The target is an acyl-CoA thioesterase.

Target sequence: MMKKSMKESQICIGNLMEPQQANVSGNVHGGEIMKLMDNTAGIVAHRHARSNTVTARVDGLEFIKPIHIGNLVTFEGRLTYVGRSSMEVLVKVYVEDLEIENSKKLALTGYFTMVALDEKGGPKEVPQLLPETPEEERLFSEGKKRYLSRKKN

Starting binder: MVEVKVDLSKIKDLKDLRKALKKILKAMKKALKKGEGIKLTVKDSKGNEFSYRGHPEEELNFMLMDAFMYQLEKENPELYEKFEEEFNELFQ

The predicted pose of the binder on its target:
């Protein structure tokens, strides 16, 4: 079984929020943010599995700060745990006002459980995940706990 | 924490959808009144669960409603489209 690092699949995507993505009050539609987070998690999972993937579960998604038109929004995705065919991706969303120094702040986080699929739509086994730093080991351990807690339910 | 759960498999028409939206809105108003956070859990017809948390602020509560609508669109795009058409006609 091939082993892959968290770094091999992680990604960072920047988006400037446009008027058509927001309601009349200038707040970016939550659905737009959800779509971009799902895409980010999908890219990470696809890179790791090198096959089609689907979102099976979202946990701990917390809306911390509103996002407005004109904000730069950065989506960071990285694996935290892998099971047999499942992959947990941590997506962090940062918001920044480009006119204000040091204004980058965490706006949302969420854990996405992605499942790799073969060409027939059945579950596909994925490479093992190899944590390479103490921080990555902590993320892996915490991800394992979330995975095991779901099995008890 | 104010909790609300919605099962998308039980939303078959606009009447069911409006009922679900009212349930979420009521929970949002309760959370805001109490100064508490809100947890929305959405379950799709395949048994997948999507949980979302918000703070007791109007802007963040609307993001929760949008997250629900995102999951509705994935589950039942035809019903989602009917709701969007009805809403848009009110503002033409």
């Amino acid at each position: 079984m091939m082993k892959k690092s968290m770094k091999e699949s992680q990604i960072c995507i920047g988006n400037l929020m446009e008027p058509q993505q927001a309601n009349v009050s200038g707040n970016v539609h939550g659905g737009e943010i959800m779509k971009l987070m799902d895409n980010t998690a999908g890219i990470v999972a696809h890179r790791h599995a090198r096959s089609n993937t689907v979102t099976a579960r979202v946990d701990g998604l917390e809306f911390i700060k509103p996002i407005h038109i004109g904000n730069l929004v950065t989506f960071e995705g990285r694996l935290t745990y892998v099971g047999r065919s499942s992959m947990e991706v941590l997506v962090k969303v940062y918001v920044e006002d480009l006119e204000i120094e040091n204004s980058k702040k965490l706006a949302l986080t969420g854990y996405f459980t992605m499942v790799a699929l073969d060409e027939k739509g059945g579950p596909k086994e994925v490479p093992q995940l190899l944590p390479e730093t103490p921080e990555e080991e902590r993320l892996f351990s915490e991800g394992k706990k979330r995975y095991l807690s779901r099995k008890k339910n | 924490m104010v909790e609300v759960k919605v099962d998308l498999s039980k939303i078959k028409d606009l009447k069911d959808l409006r009922k679900a939206l009212k349930k979420i809105l009521k929970a949002m108003k309760k959370a805001l009144k109490k100064g508490e956070g809100i947890k929305l859990t959405v379950k799709d017809s395949k048994g997948n669960e999507f949980s979302y948390r918000g703070h007791p602020e109007e802007e963040l509560n609307f993001m929760l409603m949008d997250a629900f609508m995102y999951q509705l669109e994935k589950e039942n795009p035809e019903l989602y489209e009917k709701f969007e058409e009805e809403f848009n006609e009110l503002f033409q």

Every structure and every effect on binding described here is a computed prediction, not a measurement.

Q: Does Y70Q make the starting binder a better binder?

A: No, it is predicted to be a worse one. Tyr70, in the binder's second helix, lies against the target's helical Met34 and Lys35 and hydrogen-bonds to Asp38. Glutamine can form hydrogen bonds but has no broad ring, which may be what matters, although this candidate cannot be placed reliably. The starting design remains the reference.

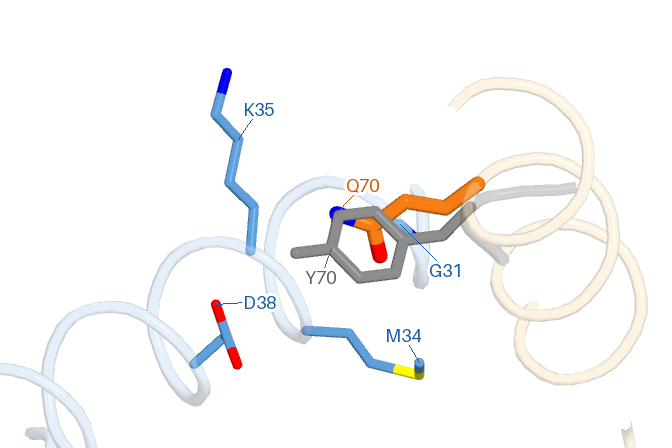
Y70Q beside target Gly31, Met34, Lys35 and Asp38, with the old side chain gray, the new one orange and target residues blue. The close-ups each come from a single predicted structure, whose polar contacts are dashed; the text goes by what most predictions agree on, which may be fewer bonds.

Q: Should we expect M63P to leave binding intact, or change it?

A: Change it, for the worse, by prediction. The binder's Met63, in the same helix, rests on target Phe63. No trustworthy arrangement emerges with proline, which lacks methionine's reach and a backbone NH, and so may both lose the contact and distort the helix.

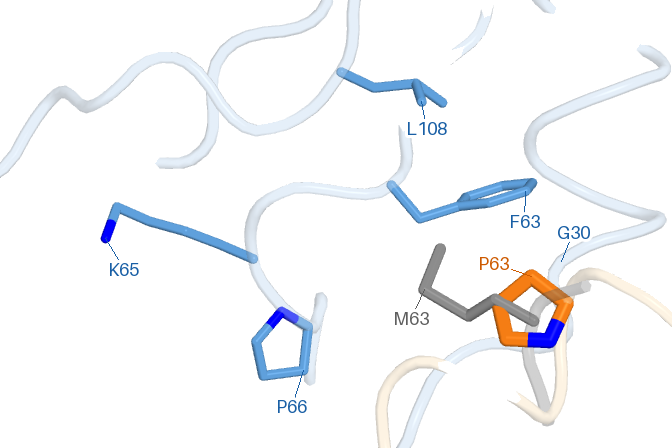
M63P among target Gly30, Phe63, Lys65, Pro66 and Leu108.

Q: Is binding preserved in the H55S candidate?

A: Yes, it is predicted to be essentially preserved. His55, in a binder loop, hydrogen-bonds to target Glu62. The result hints that this bond is dispensable, but the candidate's position on the target is uncertain, so we cannot say whether serine replaces it. The reference keeps histidine.

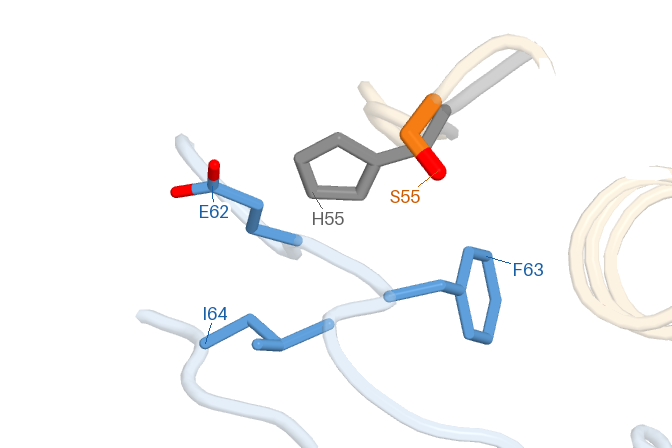
H55S near target Glu62, Phe63 and Ile64.

Q: Does R53L improve the binder?

A: Yes, the predicted gain is large. Position 53 lies on the binder's third strand, where arginine forms backbone hydrogen bonds with target Leu61 and Phe63. Leucine keeps these and also settles against Gly60 and Glu62, while the binder's Ser51 gains hydrogen bonds to the backbone of target Gly60 and Leu61. A compact nonpolar side chain seems to cover the surface left open by glycine and let the chains pair more closely. This candidate becomes the reference.

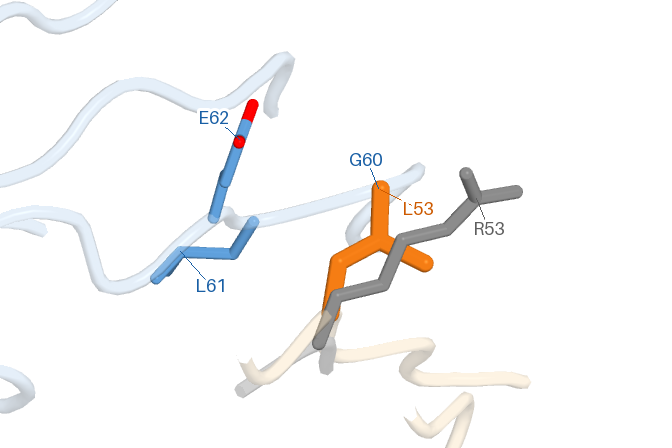
R53L beside target Gly60, Leu61 and Glu62.

Q: Would Y70H leave binding as it is, or change it?

A: It is predicted to change it for the worse. In the reference, Tyr70 lies across target Gly31, Met34, Lys35 and Asp38. Histidine keeps the hydrogen bond to Asp38 and still touches Met34 and Lys35, but no longer fits closely against Gly31 or Asp38. As with glutamine, hydrogen-bonding ability seems insufficient without tyrosine's larger ring.

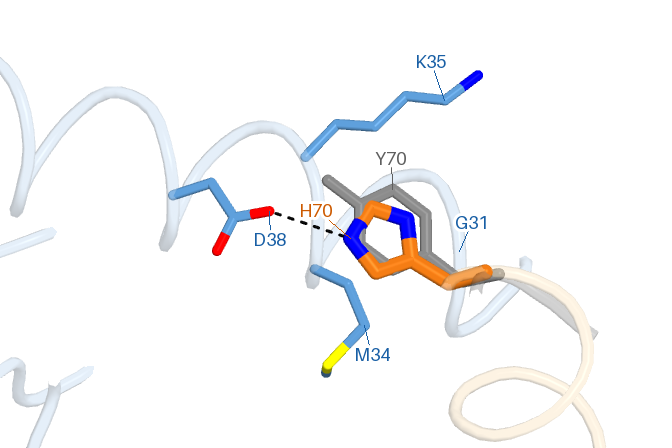
Y70H against target Gly31, Met34, Lys35 and Asp38.

Q: Is binding preserved with M63L?

A: No, predicted binding is reduced. The binder's Met63 now reaches both Phe63 and Leu108 of the target, whereas leucine reaches only Phe63. Binder Leu60 also loses touch with target Phe63, and Tyr70 fits less closely against Asp38, though a salt bridge appears between binder Glu49 and target Arg57. Methionine's long, flexible chain probably suits this hollow better than a branched one.

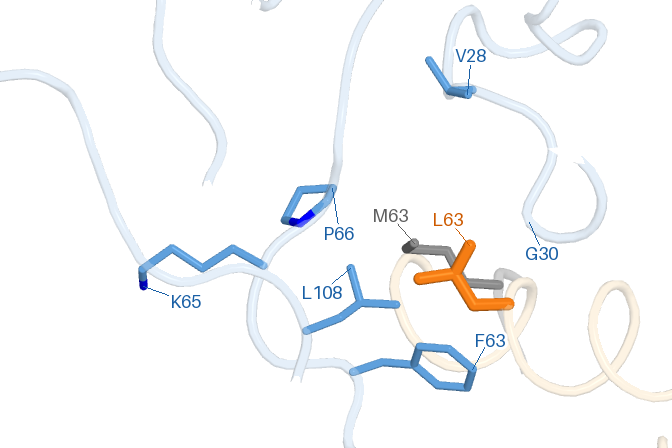
M63L among target Val28, Gly30, Phe63, Lys65, Pro66 and Leu108.

Q: Does L53N make this a better binder?

A: No, a far worse one in the prediction. Asparagine gains a hydrogen bond to target Glu62, but gives up leucine's contact with Gly60 and the backbone bond to Phe63. The binder's Ser51 loses its bonds to target Gly60 and Leu61 too. The new polar contact, even with a salt bridge from binder Glu49 to target Arg57, apparently cannot repay the loosened strand pairing.

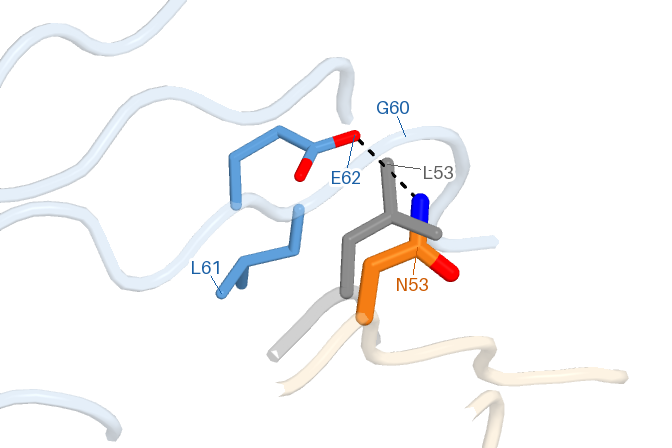
L53N beside target Gly60, Leu61 and Glu62.

Q: Should we expect F50L and Y70N together to leave binding intact?

A: No, predicted binding changes greatly for the worse. Phe50, on the binder's third strand, leans on target Arg57 and Val58, while Tyr70 covers the target helix. Both rings give way to smaller side chains, and the complex can no longer be modelled with confidence. Lost surface contact is a plausible cause, but we cannot divide the blame between the mutations.

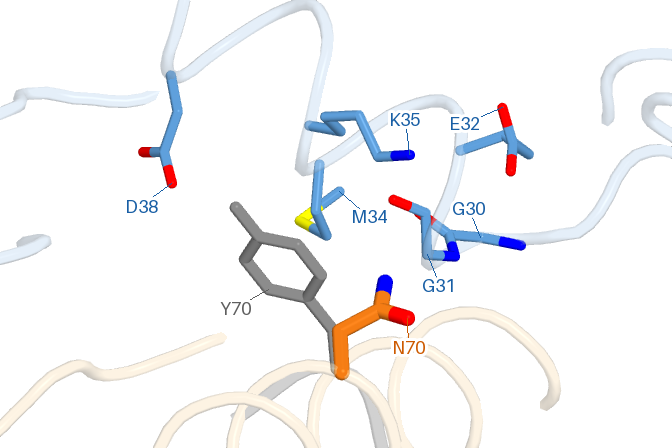
Y70N, with the candidate laid onto the earlier design's pose, near target Gly31, Met34, Lys35 and Asp38.

Q: Is binding preserved when S51E and D66G are combined?

A: Preserved and improved, the prediction says. Binder Glu51 retains much of serine's strand pairing, including backbone bonds to target Val58 and Leu61, although it brings a negative charge close to Asp59. In the binder's helix, Asp66 touches target Gly30 and hydrogen-bonds to its backbone, whereas Gly66 only grazes Gly30 and Gly31. Meanwhile, binder Phe62 gains contact with the target's loop residues Asn23, Asn27 and His29. Removing the aspartate may let the helix settle differently, but neither mutation can be credited alone. Both enter the reference.

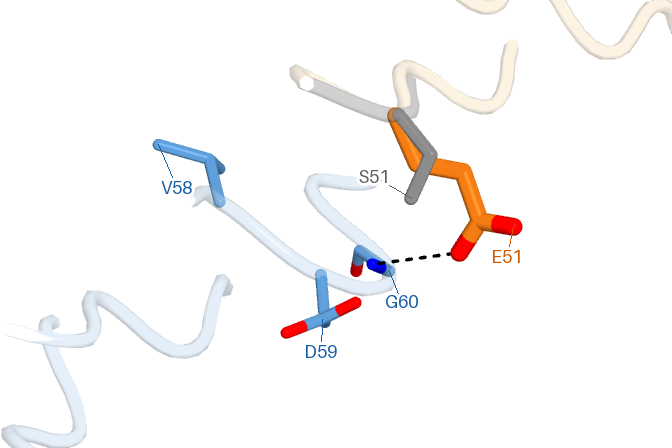
S51E beside target Val58, Asp59 and Gly60.

Q: Does M63V give us a better binder?

A: No, it is predicted to be much worse. The binder's Met63 now touches target Phe63, Pro66, Ile67 and Leu108. Valine is short and branches next to the backbone, which helices tolerate poorly. Its candidate has no dependable placement, but the result agrees with proline and leucine: being nonpolar seems inadequate without methionine's reach.

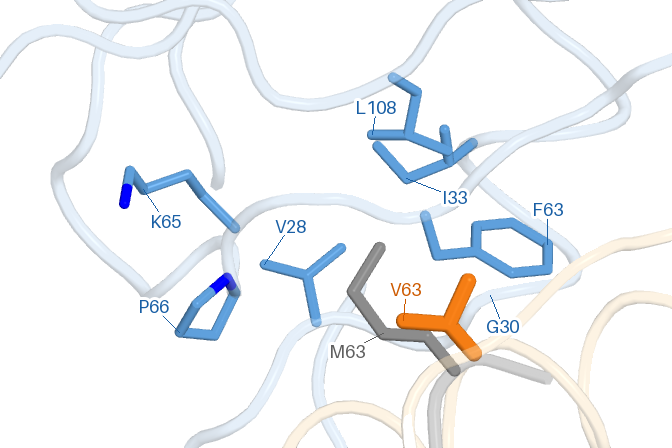
M63V among target Val28, Ile33, Phe63, Pro66 and Leu108.

Q: Will E59D leave binding intact, or change it?

A: Change it, and much for the worse, by prediction. Glu59, in the binder's second helix, rests against target Asn27 and Pro66 and hydrogen-bonds to His68. Aspartate, one carbon shorter, still touches Pro66 but bonds to Asn27 instead of His68. A salt bridge between binder Glu49 and target Arg57 does not rescue it. The charge is unchanged, so length appears to matter here.

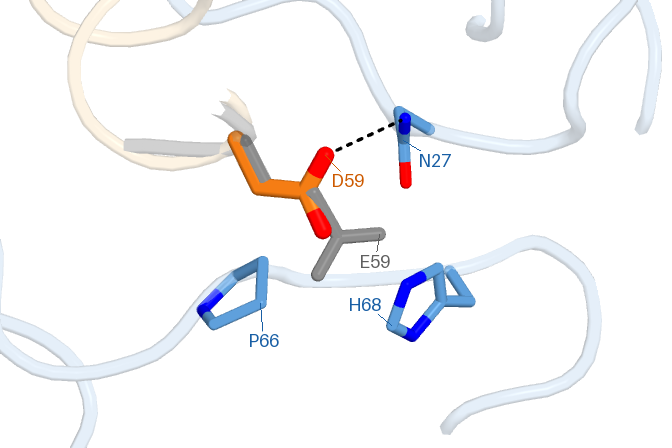
E59D near target Asn27, Pro66 and His68.

Q: Is binding preserved in the F50I candidate?

A: No, predicted binding falls sharply. Isoleucine is nonpolar and suits strands, yet it cannot offer the flat face that binder Phe50 presents to target Arg57 and Val58. Since this mutation comes alone, it suggests that the ring matters in its own right, though the candidate's placement is too uncertain to show what is lost.

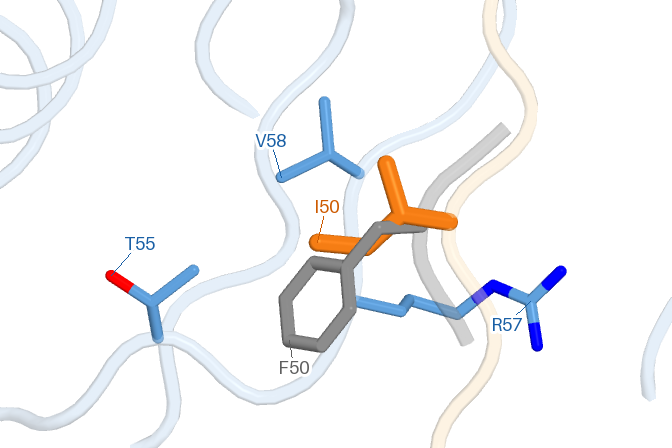
F50I beside target Thr55, Arg57 and Val58.

Q: Do L53S and G66S together make a better binder?

A: No, the prediction is a far worse one, with no reliable bound arrangement. Serine at binder position 53 probably cannot cover target Gly60 and Glu62 as leucine does. At position 66 it adds a side chain where glycine just brushes target Gly30 and Gly31. Either change, or both, could be responsible.

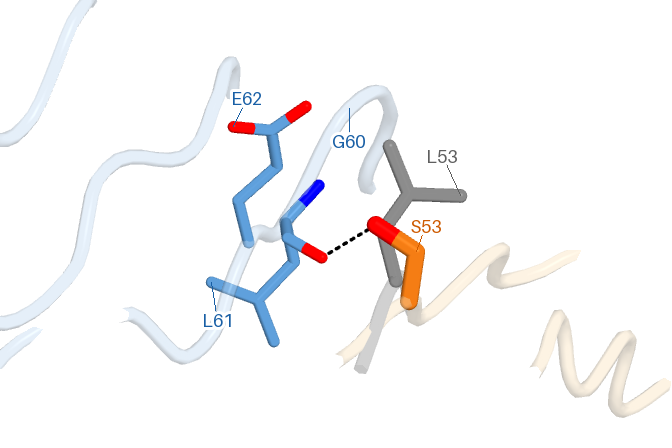
L53S beside target Gly60, Leu61 and Glu62.

Q: Should we expect G37K to leave binding intact, or change it?

A: Change it, for the better, according to the prediction. Gly37, in a binder loop, has no consistent contact with the target, and lysine makes only a glancing one with Glu62. A positive charge near that acidic residue may help, but so light a contact does not fully explain the gain. Lys37 joins the reference.

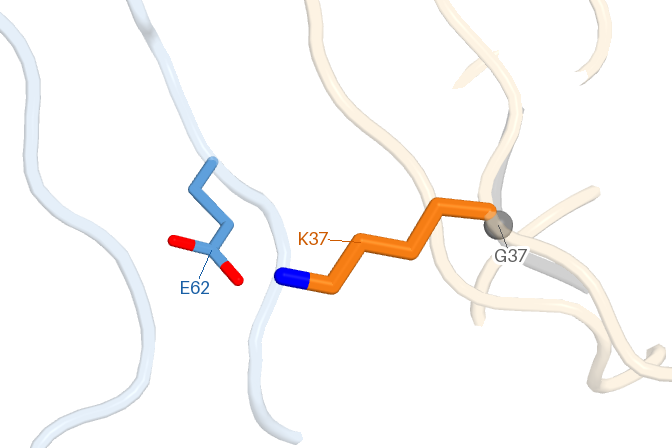
G37K near target Glu62.

Q: Is binding preserved if L53R restores the original arginine?

A: No, it is predicted to be reduced. Arginine keeps the backbone bonds to target Leu61 and Phe63 and touches Glu62, and binder Tyr52 gains contact with target Met34. But leucine's contact with target Gly60 disappears, supporting the idea that covering this spot is more useful than a positive charge here.

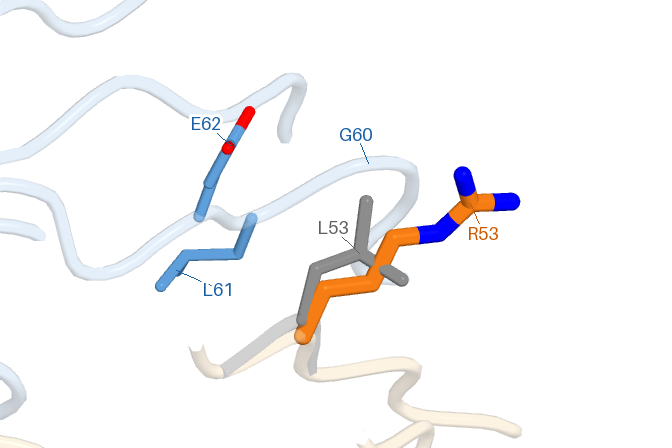
L53R beside target Gly60, Leu61 and Glu62.

Q: Does L64I make this binder any better?

A: No, it is predicted to be far worse. Both side chains touch target Phe63 from the binder's second helix, but with isoleucine the binder's Ala67 loses its own contact with that ring. Moving the branch closer to the backbone may disturb how the helix sits, although the visible change is small for so large an effect.

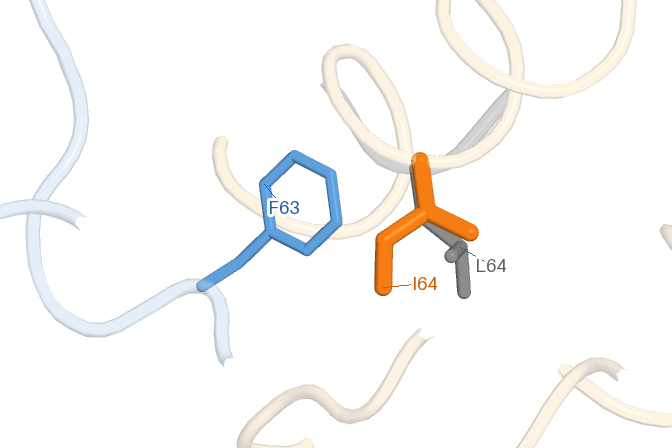
L64I against target Phe63.

Q: Would K37R together with L53K leave binding unchanged?

A: No, it changes greatly for the worse in the prediction. Binder Arg37 turns lysine's faint contact into a salt bridge with target Glu62. Binder Tyr52 also gains contact with target Met34, and Gly66 a backbone bond to Gly31. However, Lys53 keeps its own backbone bonds but loses target Gly60, and binder Glu51 loses its backbone bond to Leu61. This resembles the other replacements of Leu53, though the two mutations cannot be separated.

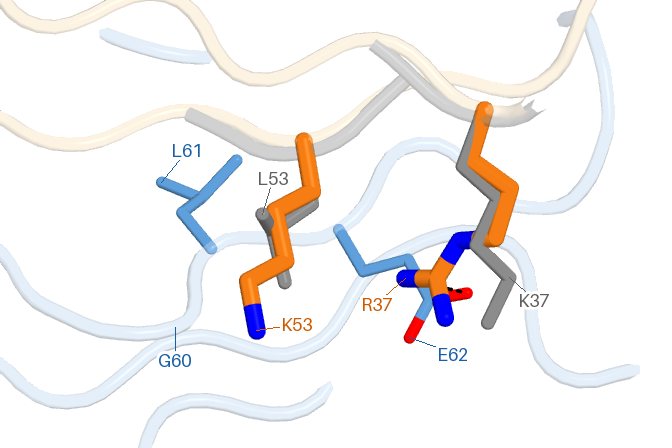
L53K and K37R with target Gly60, Leu61 and Glu62.

Q: Is binding preserved with E49D?

A: Yes, essentially preserved, by prediction. Either residue on the binder's third strand forms the same backbone hydrogen bond with target Val58, which may explain why side-chain length matters little. A new contact between binder Gln92 and target Val24 brings no clear benefit, and the reference keeps Glu49.

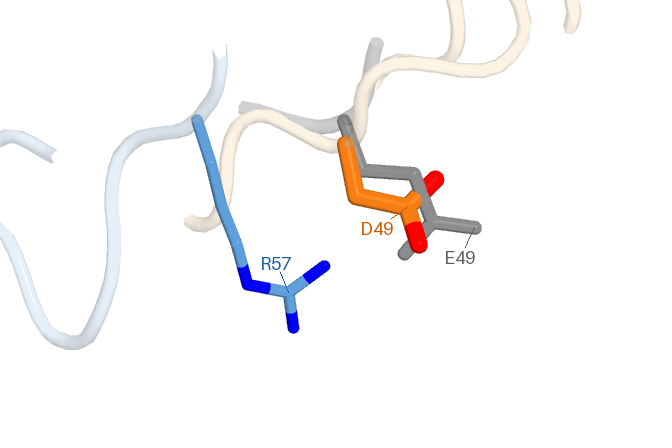
E49D near target Arg57.

The best design overall carries G37K, S51E, R53L and D66G. It is predicted to bind far better than the starting design, and its interface is modelled with confidence.

Final binder: MVEVKVDLSKIKDLKDLRKALKKILKAMKKALKKGEKIKLTVKDSKGNEFEYLGHPEEELNFMLMGAFMYQLEKENPELYEKFEEEFNELFQ

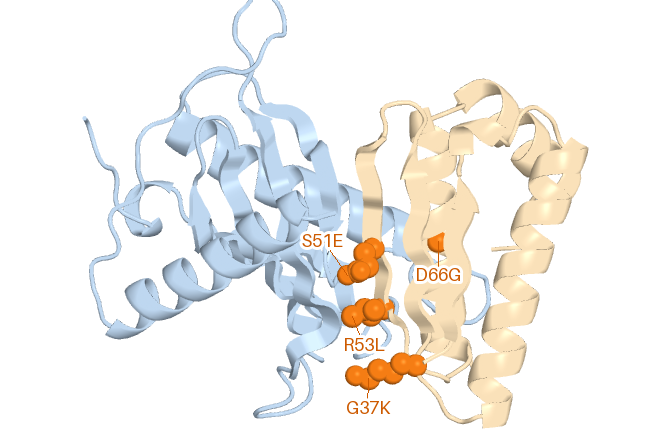
The whole final complex, with the target pale blue, the binder pale orange and the side chains that differ from the start as orange spheres.

So what does this target want from a binder? The predictions favor a strand that pairs through its backbone with target Val58 to Phe63, using binder positions 49, 51 and 53. Along it, they favor an aromatic ring at 50 against target Arg57 and Val58, and leucine at 53 over Gly60 and Glu62. Position 49 accepts either acidic residue, and a lysine at loop position 37, near target Glu62, is helpful.

They also favor a helix that surrounds target Phe63 with nonpolar side chains: Leu60, a long, flexible Met63, Leu64 and a small Ala67. On one side, binder Glu59 reaches target His68 and Phe62 meets the loop around Asn27. On the other, binder Tyr70 covers target Met34 and Lys35 and hydrogen-bonds to Asp38, which also forms a salt bridge with binder Lys74. Glycine at 66 and glutamate at 51 are supported only as a pair.

The predictions argue against polar or charged residues at 53, smaller replacements at 50, 59 or 70, proline or branched residues at 63, and isoleucine at 64. Here, a new salt bridge or hydrogen bond is not expected to make up for lost close fit or weakened strand pairing.